# A nanobody against a Rhodococcus DUF3263 protein

The starting design is a 118-residue nanobody seated on a mostly helical patch of a DUF3263 domain-containing protein from Rhodococcus.

Target sequence: MSDCQDLPREARELITLARQWIPYGRVPAELVFQTFGITEHQFVDRLWAVVQGTPCDPHLVRALSSTYPRRRPHWAAPTTRGSSPV

Starting nanobody: EVQLVESGGRLVRTGGSLRLSCAASGSIYSIETMGWFRQAPGKEREVVALIVISDSRTWHADFVKGRFTISRDNAKNTVYLQMNSLKPEDTAVYYCAAKGEWDFRAYWGQGTQVTVSS

Backbone model:
């Protein structure tokens, strides 16, 4: 059973760490740095790049969306008044 | 289903030590991670430490680094939290939590009270 199909090792490790933390909250920024040498912001960006570029378990994608909501999902309605960054 | 029972919480003096235990039972062979959380009155629950069951890799929150250590025994049924150099700010109900590999919700114990007096 895999979270996402045919991931390279680093992408698989990134998804695994995120999944392991889902019911507890976000992966702590210090653990992200210890594991991958990147910021939490970069971790979230890479996480969504993997999910967008590879077939992943839809239950996992829903759980990740709840934990790391993107600022504006591309599939959502194109006009939202609440999406202003202010 | 997984049941978690914490034990070991009590009143201790500032600077003291305490060891918490969490015994897991039920469908334990699918457990992927276990951890310790705490909640003080009027505050949000916060993660203290986590352990990955398959390889025993651990993580500790910065506010407890050097003072608290999560560990487990070889049977994989029990995790511990060794708490040293206790401060009044560590006063809280401590909860054990566990996650199965394909669960996206955690199982929680009932909690054990730790009170650190000045």
């Amino acid at each position: 059973m895999s979270d996402c199909q045919d991931l390279p090792r680093e992408a698989r490790e990134l998804i695994t760490l995120a999944r392991q933390w889902i019911p507890y909250g976000r992966v702590p920024a210090e653990l992200v740095f210890q594991t991958f040498g990147i910021t939490e912001h970069q971790f979230v960006d890479r996480l969504w790049a993997v999910v967008q570029g590879t077939p992943c378990d839809p239950h996992l994608v829903r759980a990740l969306s709840s934990t790391y909501p993107r600022r504006r999902p591309h599939w959502a309605a194109p006009t939202t008044r609440g999406s202003s960054p202010v | 289903e997984v049941q978690l029972v914490e034990s070991g919480g009590r009143l201790v003096r500032t600077g003291g030590s305490l060891r918490l235990s969490c015994a897991a039972s039920g469908s334990i062979y699918s457990i992927e991670t276990m951890g310790w959380f705490r909640q003080a009155p009027g505050k949000e629950r916060e993660v203290v430490a986590l352990i990955v069951i398959s390889d025993s890799r651990t993580w500790h929150a910065d506010f407890v680094k050097g003072r608290f250590t999560i560990s487990r025994d070889n049977a994989k049924n029990t995790v511990y939290l060794q708490m040293n150099s206790l401060k009044p700010e560590d006063t809280a109900v401590y909860y054990c939590a566990a996650k199965g590999e394909w669960d996206f919700r955690a199982y929680w114990g009932q909690g054990t009270q730790v009170t650190v007096s000045s």

Residues are numbered sequentially along each chain, not by an antibody scheme. All structures and effects on binding are computed rather than measured.

Target Y24 lies among binder T33, F37, L50, A97, K99 and A106, while target W21 meets binder V47, L50 and W59. From CDR3, binder F104 reaches a patch formed by target R19, I22, H59, L60 and A63. In CDR1, binder E32 forms a salt bridge with target R19. Each design mutates the best nanobody so far, called the reference, and is compared with it.

## CDR1 and CDR3 around target P23 and Y24

The first design combines T to I at position 33 with R to K at position 105, and is a much poorer predicted binder. Binder T33 hydrogen-bonds to target Y24, whereas R105 only grazes target P23. The mutant cannot be placed reliably. Loss of the threonine hydroxyl is a plausible cause, though this design alone cannot separate the mutations.

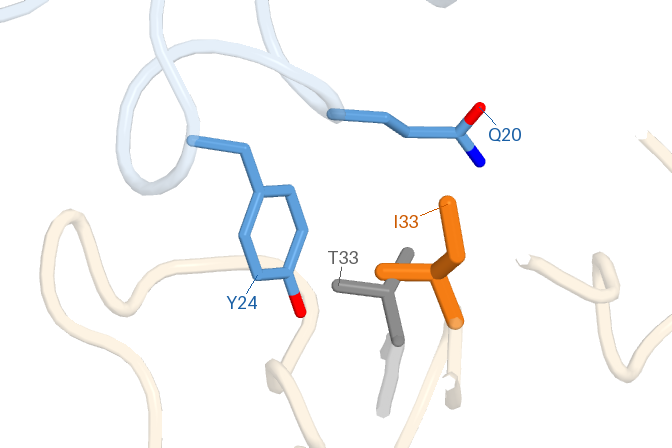
T to I at position 33 beside target Q20 and Y24, with the old side chain gray, the new one orange and target residues blue. Dashes in these pictures mark polar contacts in a single prediction; only those that persist from model to model count as bonds in the text.

R to E at position 105 is predicted to be harmless but no improvement, so the reference stays. Glutamate brushes target P23 just as arginine does, and the indifference to charge reversal suggests a peripheral side chain.

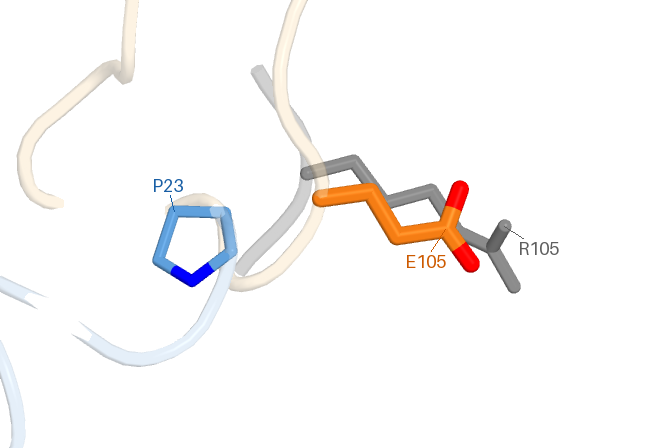
R to E at position 105, near target P23.

With F to Y at position 104, predicted binding is about the same, and the mutation is not kept. Either ring lies against target R19, I22, H59, L60 and A63, and the added hydroxyl brings no evident benefit.

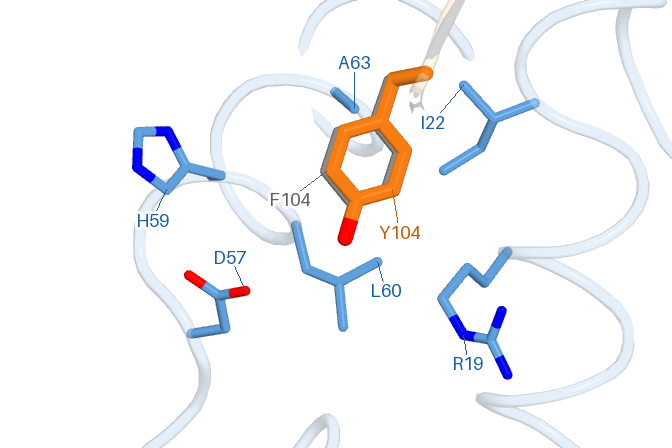
F to Y at position 104, among target R19, I22, D57, H59, L60 and A63.

On its own, R to K at position 105 is neutral in the calculation and is also left behind. Lysine keeps the glancing contact with target P23. This points to the isoleucine at position 33 as the likely problem in the first design.

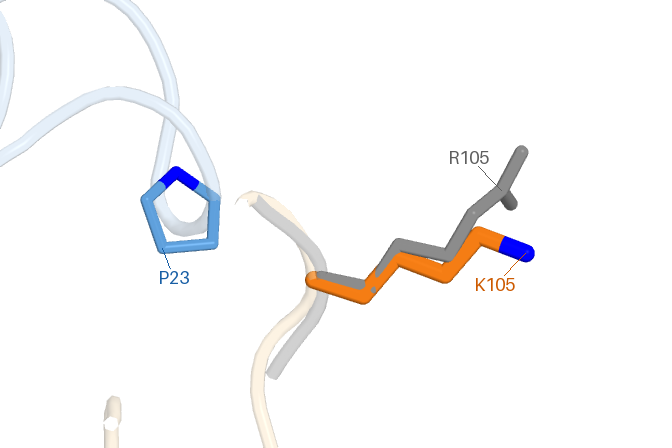
R to K at position 105, near target P23.

K to W at position 99 is strongly disfavored by the calculation. This CDR3 lysine runs along target Q20, P23 and Y24, with a backbone hydrogen bond to Y24 and its charge close to that of target R19. Tryptophan removes the charge but leaves no dependable pose, perhaps because the rigid indole has too little room.

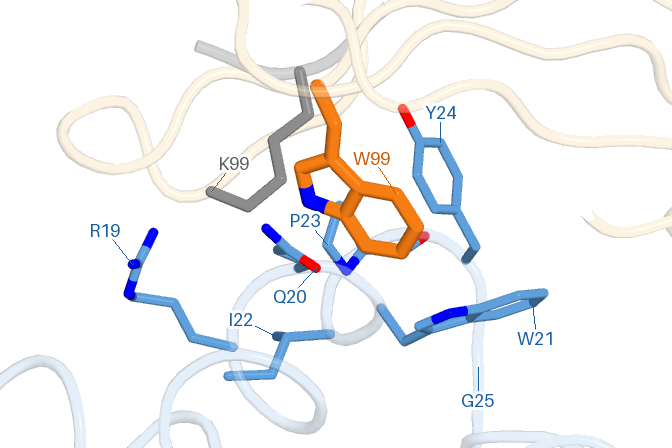
K to W at position 99, laid onto the reference pose, with target R19 through G25.

## The CDR2 flank and the CDR3 loop

W to M at position 59 gives a poorer predicted binder. In the reference, this CDR2 tryptophan covers target W21, P28 and L31; with methionine, the placement becomes uncertain. A thin, flexible chain probably cannot replace a broad ring on this hydrophobic surface.

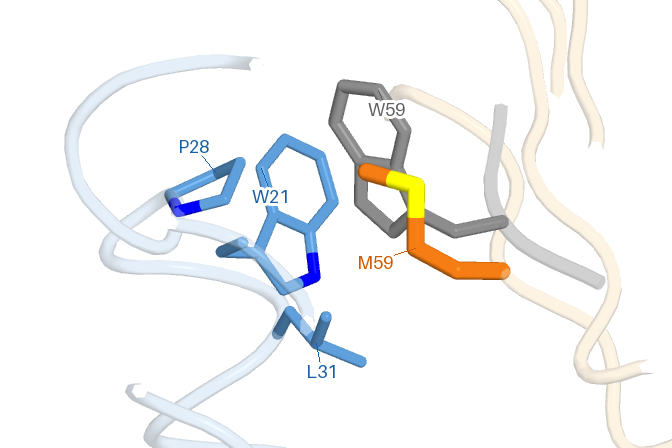
W to M at position 59, with target W21, P28 and L31.

Together, K to G at position 99 and F to L at position 104 are predicted to be helpful, and this design becomes the reference. G99 keeps the backbone hydrogen bond to target Y24 while shedding lysine's packing and its charge near target R19. L104 retains only target A63 from the phenylalanine's patch.

Elsewhere, binder W59 gains a hydrogen bond to target Q34, binder W102 settles against target R19, and binder E101 approaches the similarly charged target D3. Relief of crowding or repulsion at position 99 may let the loop reseat, but neither mutation can take the credit alone.

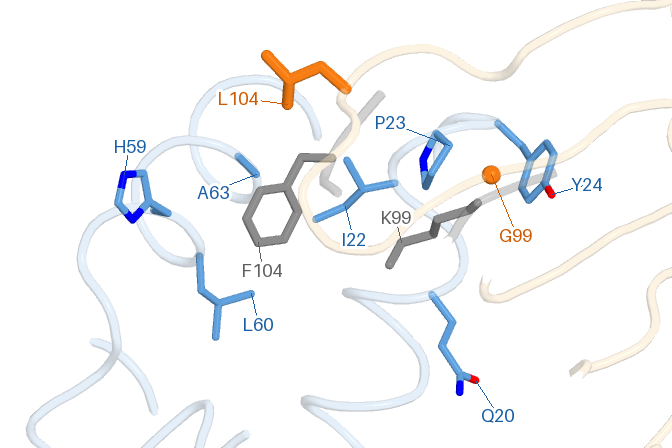
K to G at position 99 and F to L at position 104, with target Q20, I22, P23, Y24, H59, L60 and A63.

G to R at position 99 is predicted to be very harmful. Glycine holds target Y24 through a backbone hydrogen bond, while the arginine mutant finds no convincing seat. Bulk and positive charge near target R19 may both contribute. Although lysine can be accommodated, the arginine and tryptophan results suggest a tight space.

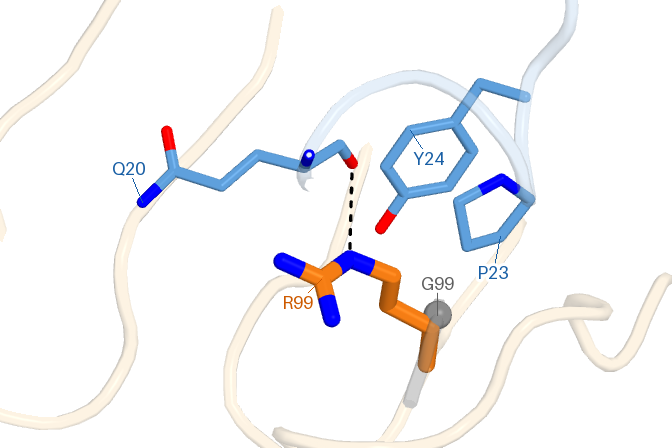
G to R at position 99, beside target Q20, P23 and Y24.

## Around target R19, Q20 and L60

Pairing E to L at position 32 with L to R at position 104 makes a poorer predicted binder. Position 32 loses its salt bridge to target R19 and its hydrogen bond to Q20, and leucine finds no lasting partner. R104 leaves target A63 and only skims P23. Binder W102 gains contact with target I22, and binder E101 no longer sits close to target D3, but these shifts evidently do not compensate. The lost polar bonds, a charge ill suited to a largely hydrophobic patch, or both could be responsible.

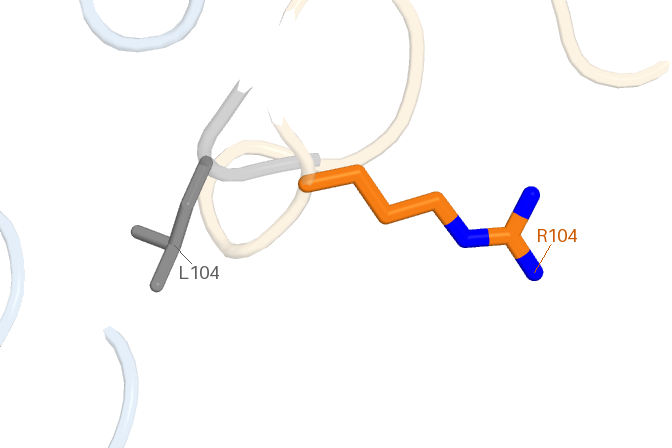
L to R at position 104, with the old binder laid onto the new pose and no target residue close enough to draw.

The calculation strongly disfavors V to E at position 52. This CDR2 valine makes only marginal contact with target Q20, yet the glutamate mutant has no well-defined pose. The contacts do not explain so large an effect.

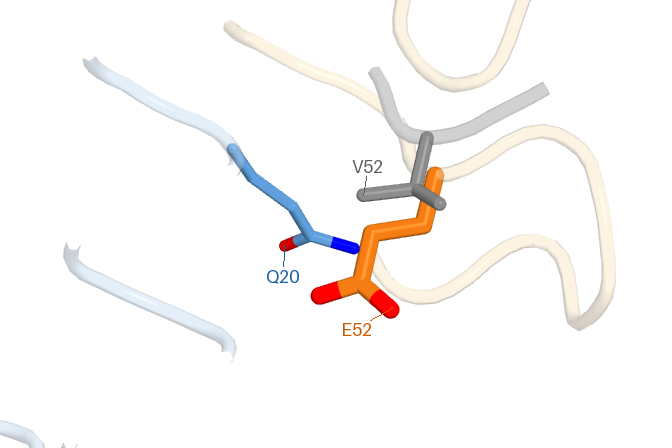
V to E at position 52, near target Q20.

A design with W to D at position 102 and A to P at position 106 is a far poorer predicted binder. In the reference, W102 rests against target R19, D57, H59 and L60. Binder A106 touches target P23 and Y24 and makes a main-chain hydrogen bond with P23. The mutant's placement is unresolved, and either change could be at fault: aspartate trades a large ring for a negative charge near target D57, and proline has no backbone NH to donate.

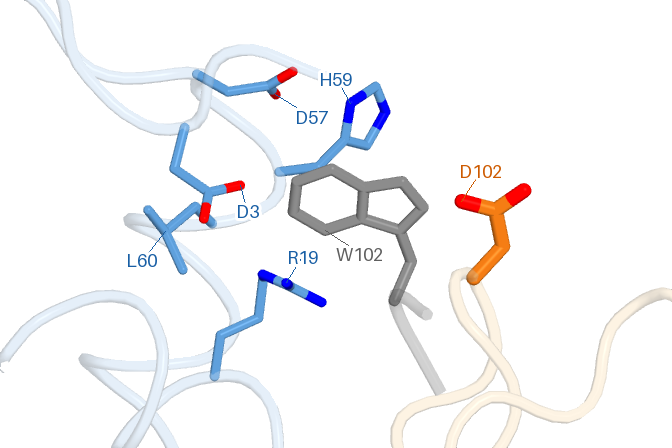
W to D at position 102, laid onto the reference pose, with target D3, R19, D57, H59 and L60.

L to M at position 104 is favored by the calculation and enters the reference. Where leucine meets only target A63, methionine reaches R19, I22, H59 and L60. Its longer, unbranched chain seems to follow this surface better. Meanwhile, binder W102 gives up target R19 and D57, and the close approach of binder E101 to target D3 disappears.

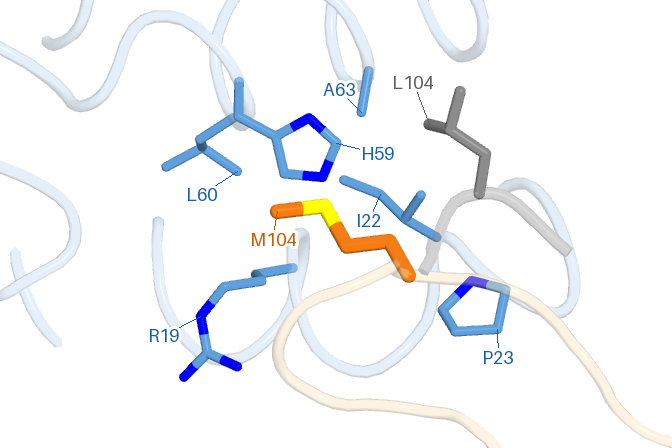
L to M at position 104, with the old binder laid onto the new pose, among target R19, I22, P23, H59, L60 and A63.

## Along target Q20 to Y24

V to H at position 52 with D to T at position 103 is predicted to be very harmful. The old residues hardly reach target Q20 and H59, respectively, whereas H52 sits against Q20 and T103 against target P23. Binder A106 also regains its main-chain bond to P23. However, binder E32 and T33 lose their packing against target Q20, and M104 loses target I22. The new contacts may come at the expense of more useful ones.

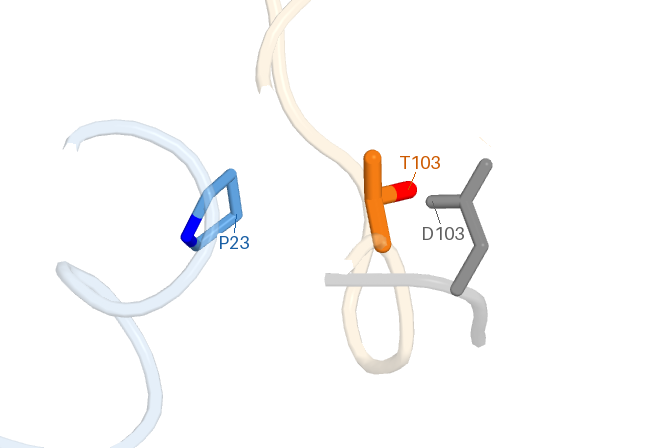
D to T at position 103, with the old binder laid onto the new pose, beside target P23.

Combining T to N at position 33 with W to L at position 59 yields a much poorer predicted binder. Asparagine keeps threonine's packing and hydrogen bond with target Y24, and exchanges packing against target Q20 for a bond to its backbone. Leucine retains target L31 but loses W21, P28, E30 and the hydrogen bond to Q34. The visible loss is mainly at position 59, though asparagine may also carry a cost.

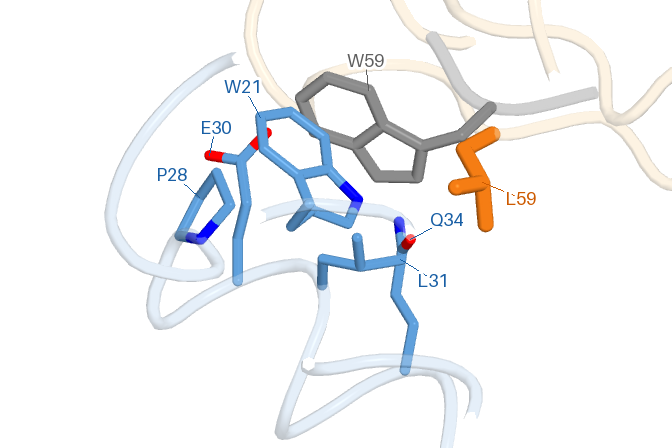
W to L at position 59, with target W21, P28, E30, L31 and Q34.

G to M at position 100 plus A to M at position 106 is heavily disfavored by the calculation. G100 lies at the very edge of contact with target P23, and A106 fits against P23 and Y24. With both enlarged, no reliable complex emerges, suggesting that at least one of these CDR3 positions needs to stay small.

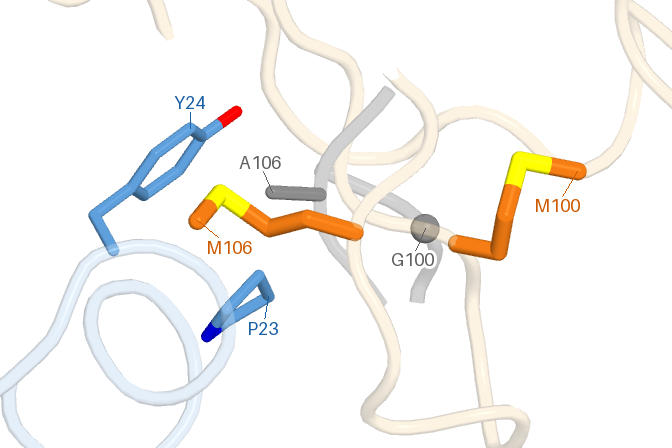
G to M at position 100 and A to M at position 106, beside target P23 and Y24.

## The edges near target D3 and L31

E to R at position 101 gives a better predicted binder and is carried forward. Glutamate has only slight contact with target R19. Arginine lies along R19 and forms a salt bridge with target D3, gains that apparently outweigh bringing two positive side chains close together.

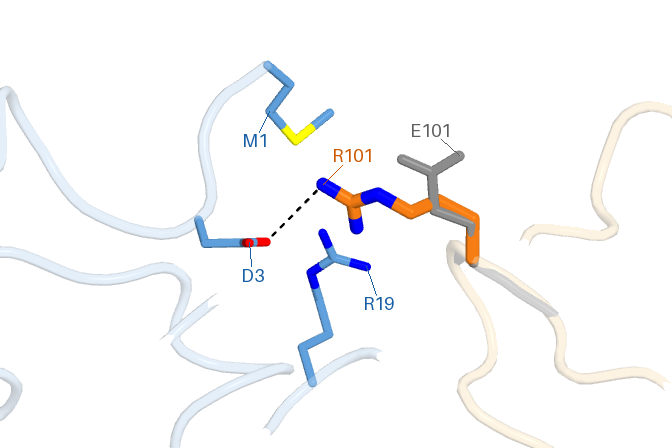
E to R at position 101, with target M1, D3 and R19.

By itself, W to L at position 59 is predicted to be harmful, and the reference stands. Leucine again keeps only target L31, giving up W21, P28, E30 and Q34. Binder D62 picks up a hydrogen bond to Q34, while binder A97 loses target Y24. Together with the methionine result, this suggests that hydrophobicity alone cannot replace the indole's breadth and hydrogen bonding.

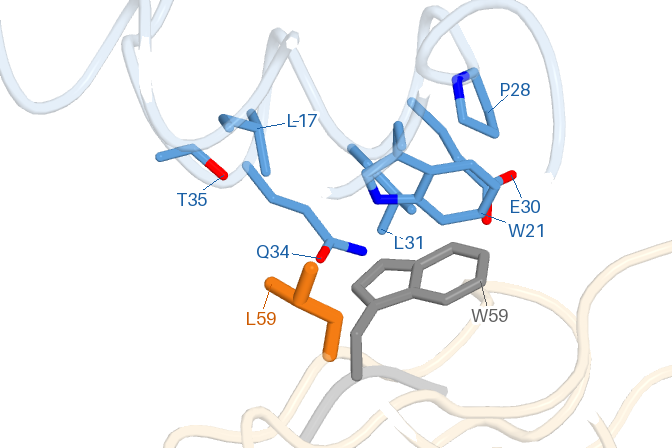
W to L at position 59, among target L17, W21, P28, E30, L31, Q34 and T35.

## The interface as a whole

The best design carries K to G at position 99, E to R at position 101 and F to M at position 104, the last by way of leucine. All lie in CDR3. It is a far better predicted binder than the start, with a confidently modelled interface.

Final nanobody: EVQLVESGGRLVRTGGSLRLSCAASGSIYSIETMGWFRQAPGKEREVVALIVISDSRTWHADFVKGRFTISRDNAKNTVYLQMNSLKPEDTAVYYCAAGGRWDMRAYWGQGTQVTVSS

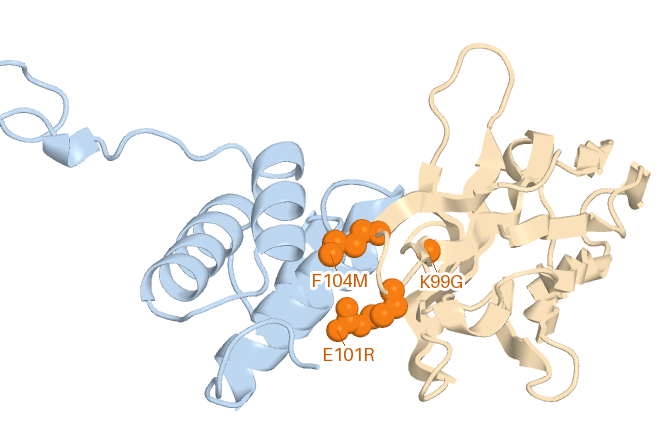
The final complex, with the target pale blue, the binder pale orange and side chains that differ from the start as orange spheres.

The predictions favor a binder that encloses target Y24 without crowding it. Binder T33 supplies a hydrogen bond and G99 a backbone bond, with the small A106 alongside. Binder F37, L50, A97 and W108 complete the enclosure, though no mutation tests them. Over target W21, P28 and L31, tryptophan at position 59 is preferred to methionine or leucine.

On the patch around target I22, H59 and L60, the calculation favors a hydrophobic side chain with reach at position 104: methionine beats leucine, while phenylalanine and tyrosine are equivalent in the starting design. It also favors designs with complementary charges, binder E32 facing target R19 and binder R101 facing target D3. Position 105 tolerates either charge.

The predictions argue against tryptophan or arginine at binder position 99, glutamate at 52 and probably isoleucine at 33. Less certainly, because the mutations come in pairs, they favor keeping E32 and W102, leaving positions 100 and 106 small, and avoiding arginine at 104, proline at 106, or histidine at 52 with threonine at 103.